The starting design is a nanobody directed at a minor tail protein from Weiservirinae phages. Every structure and effect described here comes from computer prediction rather than measurement, and real binding may differ.

Target: MNVTEADTFGVRYEGVIDPTAPLDDDANWRPYWIAPALSLDEAKVWRDVYAQANEGVPYARNFVVVYAPPVDWQVWVDADPDDEPTS

Starting design: QVQLVESGGGLVQPGGSLRLSCAASGSTSNILAMGWYRQAPGEQRESVASMFPGDITFYADSVKGRFTISRDNAKNTVALQMNSLKPEDTAVYYCHAADNSYPRPLEYWGQGTQVTVSS

In silico complex, binder last:
């Protein structure tokens, strides 16, 4: 799979769900996304700025650059009613 | 809590110029980055320009060379100088800020200002 300039880039991180619960419990964390970046280069700056600002802060972690190809929408075709099982 | 207020939108002829301004107020000491997004009717909101610490800037390819983001250090204000405007620049322009709030980073959006480029 080739990453291109047509791809959408962003930053994903994990944030704590309940700050009063154990912070070393991976189940106490969920993903968050920052608004889409202009480019891969901007996404890297977003990641680095957030990671640096959260260094030593226990409530946000694992800032990573993410990407997705352009959406390739496909047409849904309904099932033929005659093929549906009946009781 | 951060509030963002945009100003400077309006109607302009193709080839004209506008300057948008965004003032941040409230708990602004934690703001890490500011920028501009836009949304045309029937389109997804897209990033236009962003500014990071150390005056590092990024621009969408469609506006490079025409738009300039700048910061007014005294007021936590970021401006977008828009030159050589085209009809395809018509959109609602939104100010965006991102901070490092406890317990997790937050993003803030202004209510938007309309820019219309038409004869």
């Amino acid at each position: 799979m080739n990453v291109t300039e047509a791809d959408t880039f962003g930053v994903r991180y994990e944030g704590v769900i309940d700050p009063t619960a154990p912070l070393d419990d991976d189940a106490n964390w969920r993903p968050y996304w920052i608004a889409p970046a202009l480019s891969l280069d901007e996404a890297k700056v977003w990641r680095d700025v957030y990671a640096q600002a959260n260094e030593g802060v226990p409530y946000a972690r694992n800032f990573v650059v993410v990407y997705a190809p352009p959406v390739d929408w496909q047409v849904w075709v309904d099932a033929d009613p005659d093929d549906e099982p009946t009781s | 809590q951060v509030q963002l207020v945009e100003s400077g939108g309006g109607l302009v002829q193709p080839g004209g110029s506008l300057r948008l301004s965004c003032a941040a107020s409230g708990s602004t000491s934690n703001i890490l980055a500011m920028g501009w997004y836009r949304q045309a009717p029937g389109e997804q909101r897209e990033s236009v320009a962003s500014m990071f610490p150390g005056d590092i800037t990024f621009y969408a390819d469609s506006v490079k060379g025409r738009f300039t983001i700048s910061r007014d250090n005294a007021k936590n204000t970021v401006a977008l100088q828009m030159n050589s405007l085209k009809p395809e620049d018509t959109a609602v322009y939104y100010c965006h800020a991102a901070d490092n709030s406890y317990p997790r980073p937050l993003e803030y959006w202004g209510q938007g200002t309309q820019v219309t480029v038409s004869s």

Residues are numbered sequentially along each chain, not by an antibody scheme. The nanobody sits against a target helix running from Asp41 to Asn54. From CDR2, Phe52 and Phe58 cover the region around target Glu42 and Val45, and Ser50 hydrogen bonds to Glu42. Binder Ala33, His96 and Ala98 gather around target Trp46, while Leu32 of CDR1 lies against Val49, Tyr50 and Ala53. CDR3 extends from the end of the helix to the strands bearing target Tyr13, Tyr32 and Ile34 and the loop bearing Tyr59. Framework Ser47 rests on target Leu38.

## Variant 1: Y102S

Y102S, in CDR3, is predicted to impair binding. Binder Tyr102 packs against target Tyr59, and with serine there the model finds no reliable pose. A small hydroxyl side chain probably cannot replace the aromatic contact in this loop. The starting design remains the current lead.

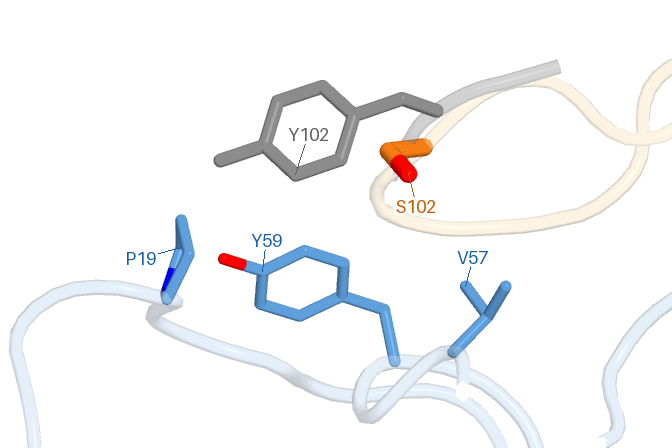
Y102S near target Pro19, Val57 and Tyr59, with the old side chain gray, the new one orange and target residues blue. Only one of the repeated predictions is pictured each time, with dashes for its possible hydrogen bonds; the description keeps to bonds found in a majority of the models.

## Variant 2: P53L and R104F

With P53L in CDR2 and R104F in CDR3, computed binding goes down. Binder Pro53 only grazes target Val49, whereas Arg104 both packs against and hydrogen bonds to target Tyr32. Phenylalanine cannot make that bond, and leucine removes proline's backbone restraint. The variant has no dependable pose, and either change could be responsible.

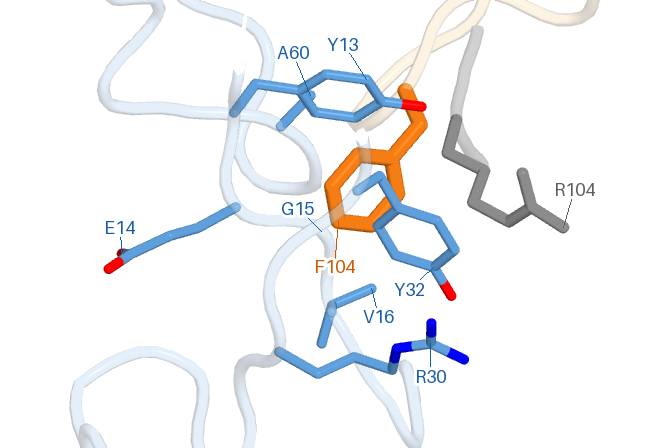
R104F near target Tyr13, Val16 and Tyr32, overlaid on the earlier design's pose.

## Variant 3: N100P, Y102S and P105L

Together, the CDR3 substitutions N100P, Y102S and P105L are predicted to stabilize the complex. Asn100 hydrogen bonds to target Asn54 and the backbone of Ala53; Pro100 instead packs on Tyr50 as well as Ala53, and bonds to Asn54 through its own backbone. Leu105 preserves the backbone bond to target Tyr13 and the packing on Tyr13 and Tyr50, exchanging Phe63 for Ile34. Ser102 gives up target Tyr59 and only brushes Asn54 and Ala60.

Elsewhere, binder Leu32 loses Tyr50 and Ala53, and His96 loses Trp46. Nonpolar packing around target Tyr50 may outweigh these costs, though no single substitution can be credited. Y102S, unfavorable alone, is carried forward with the other two in the new lead.

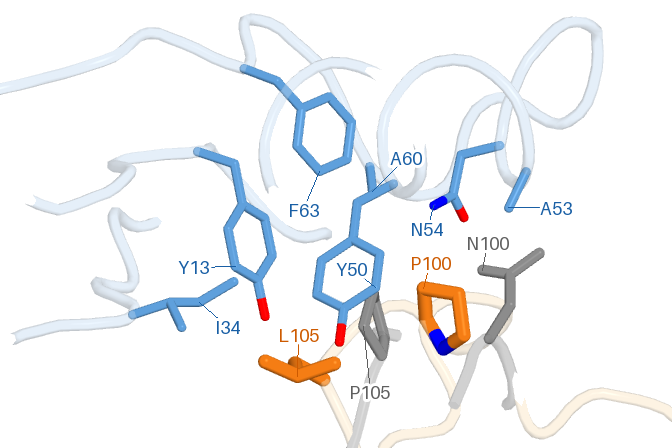
N100P and P105L among target Tyr13, Ile34, Tyr50, Ala53 and Asn54.

## Variant 4: L32R, F58L and S102Y

Combining L32R, F58L and S102Y sends computed binding sharply down, leaving no credible pose. Arginine puts a charge where binder Leu32 meets nonpolar target Val49, and leucine replaces the Phe58 ring that lies across Asp41, Glu42 and Val45. Either could be costly, so the return of tyrosine at 102 cannot be judged separately.

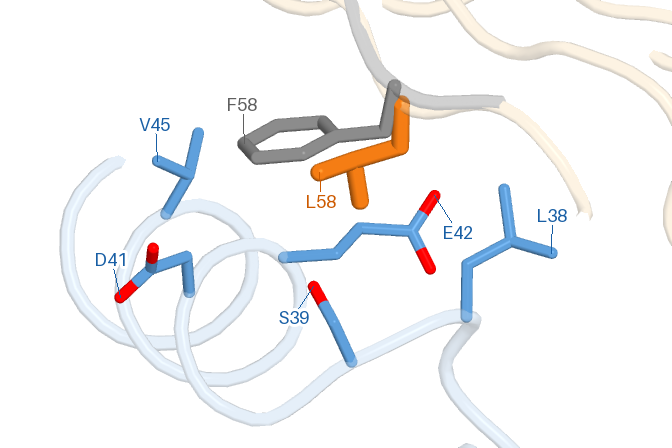
F58L beside target Asp41, Glu42 and Val45, superimposed on the earlier design's pose.

## Variant 5: F58N

On its own, F58N is predicted to impair binding severely. The model can no longer place the nanobody with confidence, and here the cause is a single position. The broad face of binder Phe58 presumably covers target Val45 and the carbon portions of Asp41 and Glu42, which a short, polar amide cannot do.

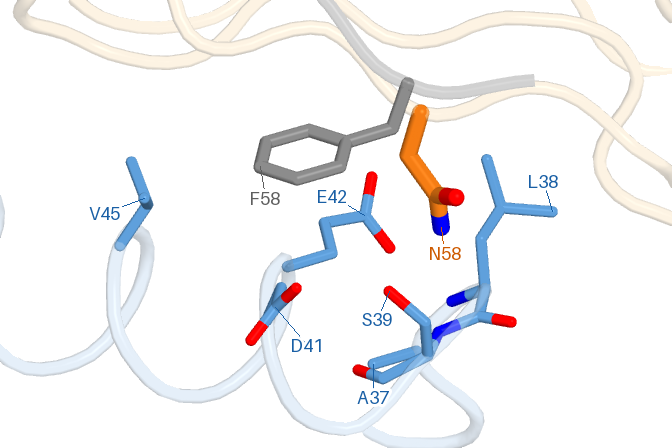
F58N near target Leu38, Asp41, Glu42 and Val45, laid onto the earlier design's pose.

## Variant 6: L32W and P53V

The pair L32W and P53V is far inferior by the score. In the current lead, binder Leu32 and Pro53 both pack on target Val49. The replacements are still hydrophobic, yet no trustworthy pose emerges. Tryptophan may be too bulky, or valine may alter the CDR2 turn, which suggests that shape matters here as well as hydrophobicity.

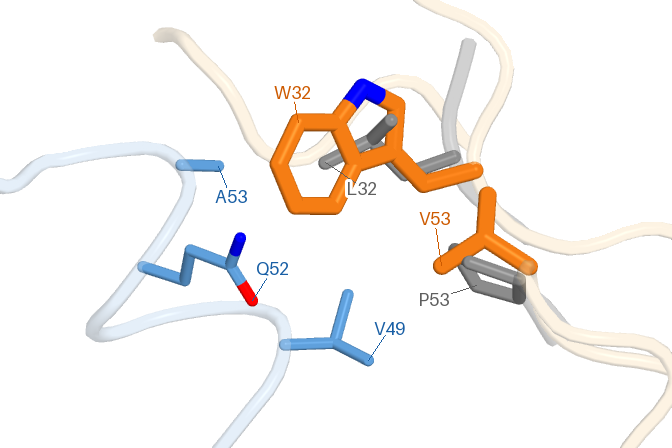
L32W and P53V beside target Val49, Gln52 and Ala53.

## Variant 7: F58D, S101G and P103Q

F58D, S101G and P103Q are predicted to destabilize the complex greatly, and its arrangement becomes uncertain. Aspartate removes the ring at binder position 58 and would bring negative charge next to target Asp41 and Glu42. In CDR3, Ser101 barely reaches target Asn54, while Pro103 packs on Tyr59; replacing both could also loosen the loop.

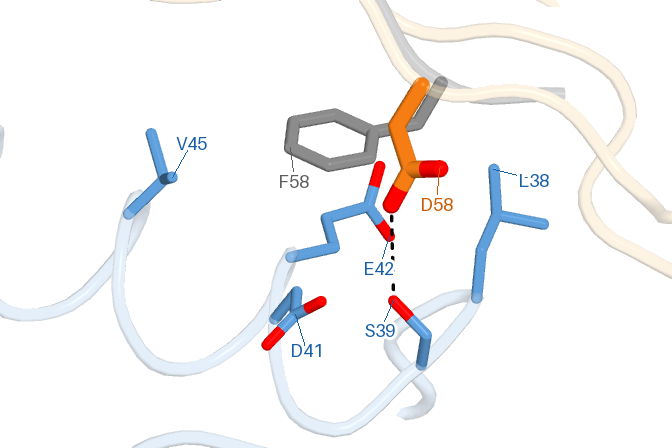
F58D facing target Asp41, Glu42 and Val45.

## Variant 8: L32F and F58N

Computed binding falls steeply with L32F and F58N. No convincing pose shows whether phenylalanine can take over the contact between binder Leu32 and target Val49. Because F58N alone has a similar effect, the lesson is only that Phe32 does not rescue it.

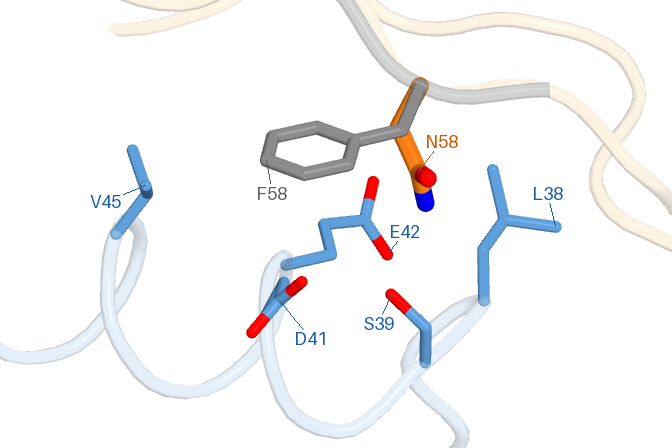
F58N next to target Asp41, Glu42 and Val45, shown on the earlier design's pose.

## Variant 9: I56L and P103T

I56L in CDR2, with P103T in CDR3, is predicted to impair binding greatly. Binder Ile56 touches target Val45 only lightly, and leucine is a conservative replacement. The more likely culprit is polar threonine in place of the proline ring packed on target Tyr59, but without a reliable pose or separate tests this remains a conjecture.

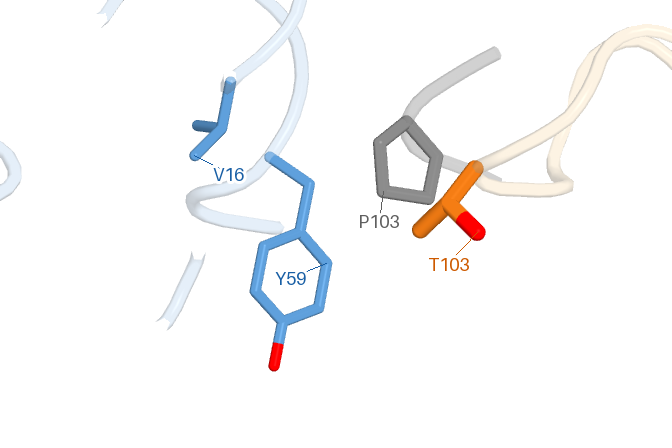
P103T near target Val16 and Tyr59.

## Variant 10: F58L and S101R

The variant carrying F58L and S101R is much inferior by the score and has no well-defined pose. Leucine is nonpolar but lacks the flat surface that binder Phe58 presents to the target helix. Arginine at 101 also adds bulk and charge near target Asn54, so the loss cannot be assigned to position 58 alone.

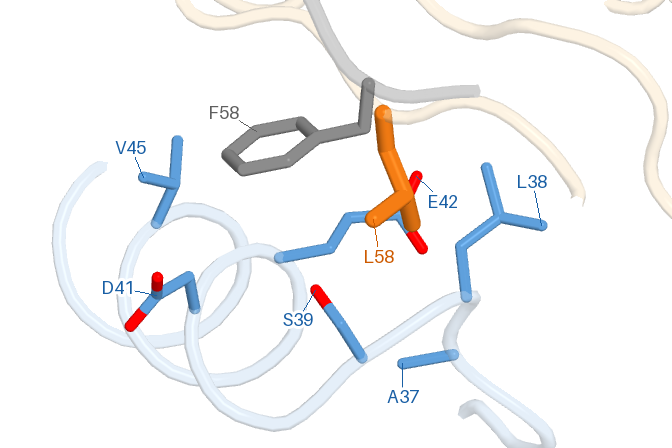
F58L by target Asp41, Glu42 and Val45, overlaid on the earlier design's pose.

## Variant 11: L32A, S101Y and S102L

A large drop in computed binding follows L32A, S101Y and S102L. Alanine shortens the binder side chain that reaches target Val49, while larger residues replace serines that only skim Asn54 and, for Ser102, Ala60. Lost packing or a crowded CDR3 could be responsible, but the modelled pose is too uncertain to say.

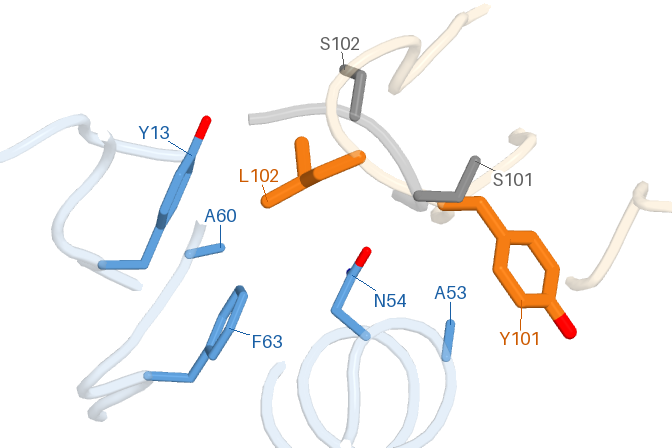
S101Y and S102L near target Ala53, Asn54 and Ala60.

## Variant 12: A33V and R104Y

A33V in CDR1 and R104Y in CDR3 are predicted to improve binding. Valine keeps alanine's contact with target Trp46 and offers the indole ring more nonpolar surface. Where Arg104 packs on target Tyr32, Tyr104 makes light contacts spread over Tyr13, Val16, Ile17, Pro19 and Tyr32.

Binder Pro100 also gains target Val49, while Leu105 loses its packing on Tyr13. A closer fit to these largely nonpolar surfaces is a plausible explanation, although the two contributions cannot be separated. Both substitutions enter the current lead.

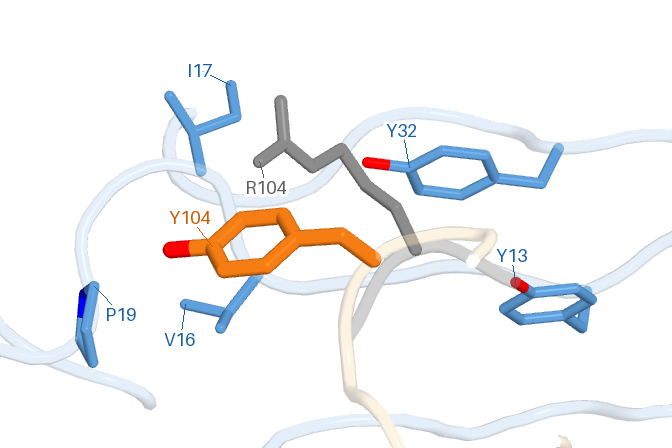
R104Y among target Tyr13, Val16, Ile17, Pro19 and Tyr32.

## Variant 13: P103Y

With P103Y alone, computed binding goes up. Binder Pro103 packs only on target Tyr59; tyrosine retains that contact and extends to Val16 and Pro19. The larger ring appears to bridge a hydrophobic patch that proline covers only in part. This variant becomes the current lead.

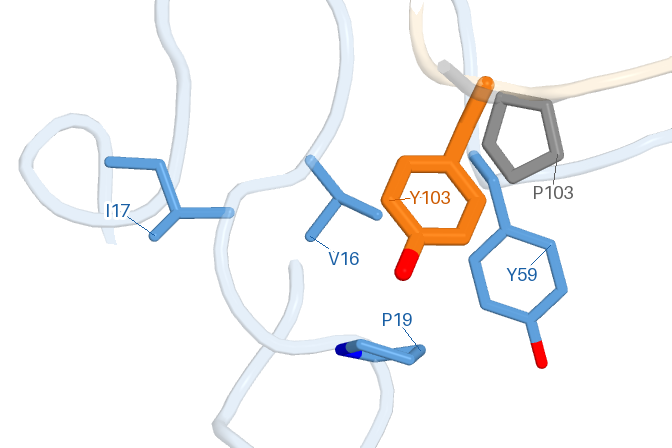
P103Y beside target Val16, Pro19 and Tyr59.

## Variant 14: P100N

The reversion P100N is predicted to destabilize the complex substantially. Asparagine hydrogen bonds to target Asn54 and the Ala53 backbone and still packs on Tyr50, but it gives up proline's packing on Val49 and Ala53. Binder Leu105 also loses its contact with target Tyr32, and added packing by Leu32 and Ile56 does not compensate.

This single change isolates the value of Pro100. Its nonpolar ring and restrained backbone seem to be worth more than hydrogen bonds at a site where water can compete for them.

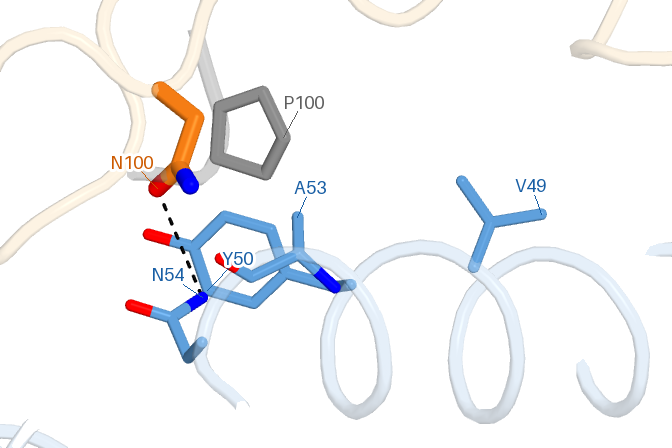
P100N against target Val49, Tyr50, Ala53 and Asn54.

## Variant 15: V33I, I56V and P100R

By the score, V33I with I56V and P100R is far inferior. Ile33 reaches target Tyr50 as well as Trp46, but Val56 no longer touches the target steadily. Arg100 packs on Ala53 and bonds to its backbone, abandoning Val49, Tyr50 and Asn54. Binder Leu32 gains Tyr50, while Ala98, Tyr103 and Leu105 lose Trp46, Val16 and Tyr32, respectively. This pattern suggests that CDR3 shifts without its proline, though the other substitutions may contribute.

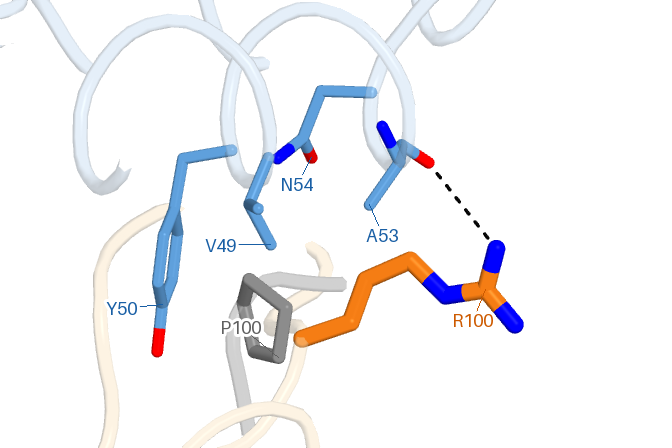
P100R near target Val49, Tyr50, Ala53 and Asn54.

## Variant 16: S50Y, I56F and Y59F

The CDR2 substitutions S50Y, I56F and Y59F are predicted to impair binding heavily, and no secure pose is found. Binder Ser50 hydrogen bonds to target Glu42, and a tyrosine may be too long to do so from the same spot. Binder Ile56 and Tyr59 merely graze target Val45 and Leu38, respectively. Crowding by new rings at 50 and 56 is one possible cause.

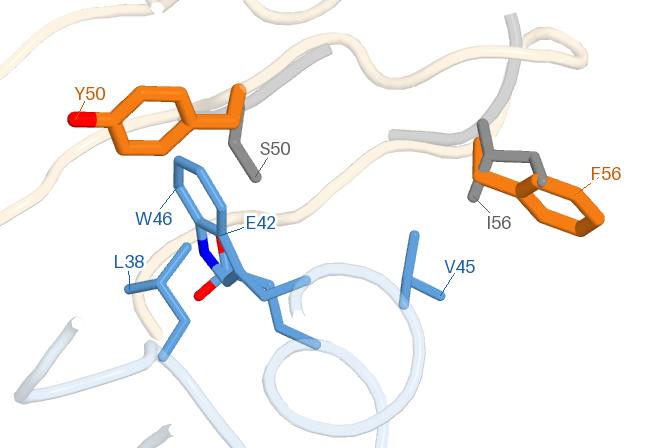
S50Y and I56F near target Glu42, Val45 and Trp46, placed on the earlier design's pose.

## Variant 17: P100N and L105I

Computed binding goes down when P100N is paired with L105I. Asn100 again trades packing on target Val49 and Ala53 for polar contacts. Ile105 keeps the backbone bond to Tyr13 and the contact with Tyr50, but packs on Tyr13 and Ile34 instead of Tyr32. Binder Leu32 and His96 regain Tyr50 and Trp46, and the Ala98 backbone bonds to Tyr50. The penalty is smaller than for P100N alone, so isoleucine may partly compensate, but it is untested alongside Pro100.

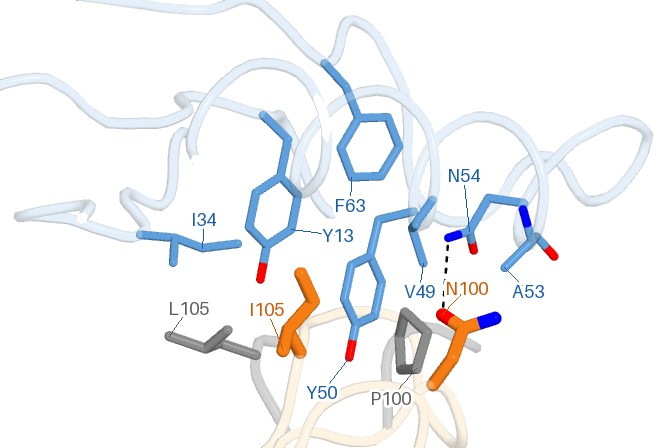
P100N and L105I among target Tyr13, Ile34, Tyr50, Ala53 and Asn54.

## Variant 18: S101Y and Y103G

S101Y together with Y103G is predicted to destabilize the complex. Tyr101 packs on target Ala53, which serine only brushes, and Gly103 forms a backbone hydrogen bond to Asn54. Glycine, however, surrenders the packing on Val16, Pro19 and Tyr59. That loss probably dominates, in keeping with the effect of P103Y.

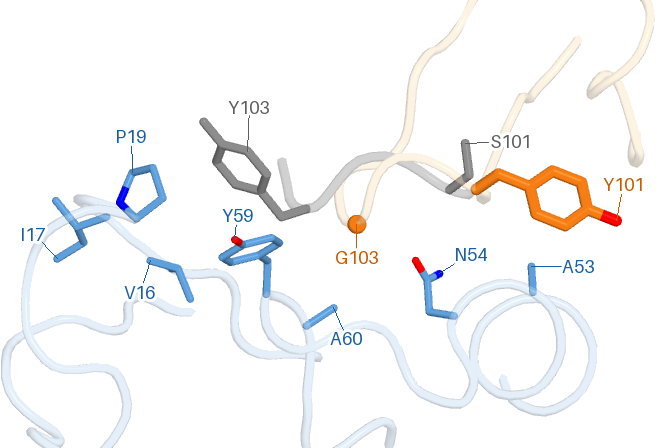
S101Y and Y103G near target Val16, Pro19, Ala53, Asn54 and Tyr59.

## The final design and what the target wants

The best design overall is variant 13, which carries A33V, N100P, Y102S, P103Y, R104Y and P105L. It is far superior to the start by the score, and its interface is predicted with confidence.

Final design: QVQLVESGGGLVQPGGSLRLSCAASGSTSNILVMGWYRQAPGEQRESVASMFPGDITFYADSVKGRFTISRDNAKNTVALQMNSLKPEDTAVYYCHAADPSSYYLLEYWGQGTQVTVSS

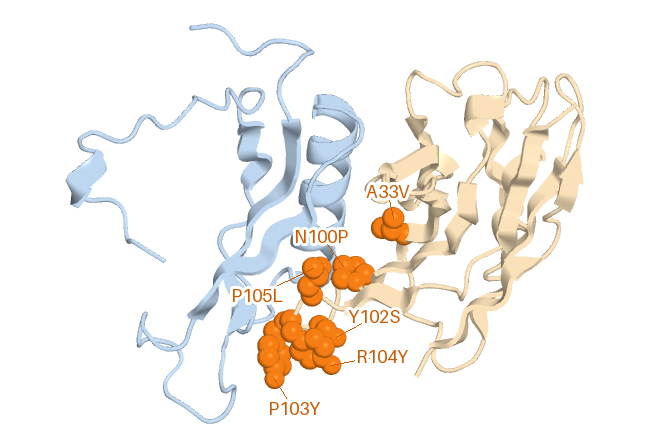
The whole final complex, with the target pale blue, the binder pale orange and side chains that differ from the start as orange spheres.

The predictions favor close, mostly nonpolar coverage of the target helix and the patch beside it. Single substitutions give the clearest support to three binder residues: Phe58 across target Asp41, Glu42 and Val45; Pro100 against Val49, Tyr50 and Ala53; and Tyr103 spanning Val16, Pro19 and Tyr59.

The other preferences rest on combined changes or on contacts alone. Target Trp46 is covered by binder Val33, Phe52 and Ala98, and Val49 by Leu32 and Pro53. Tyr104 and an aliphatic residue at 105 suit the aromatic surface around target Tyr32 and Tyr50. The modelled interface also retains hydrogen bonds from binder Ser50 to Glu42, and from the backbone at 100 and 105 to Asn54 and Tyr13.

The predictions argue against removing the ring at 58 or 103, exchanging Pro100 for a polar or charged residue, and adding bulk near target Glu42. Extra hydrogen bonds do not appear to repay lost packing on this surface.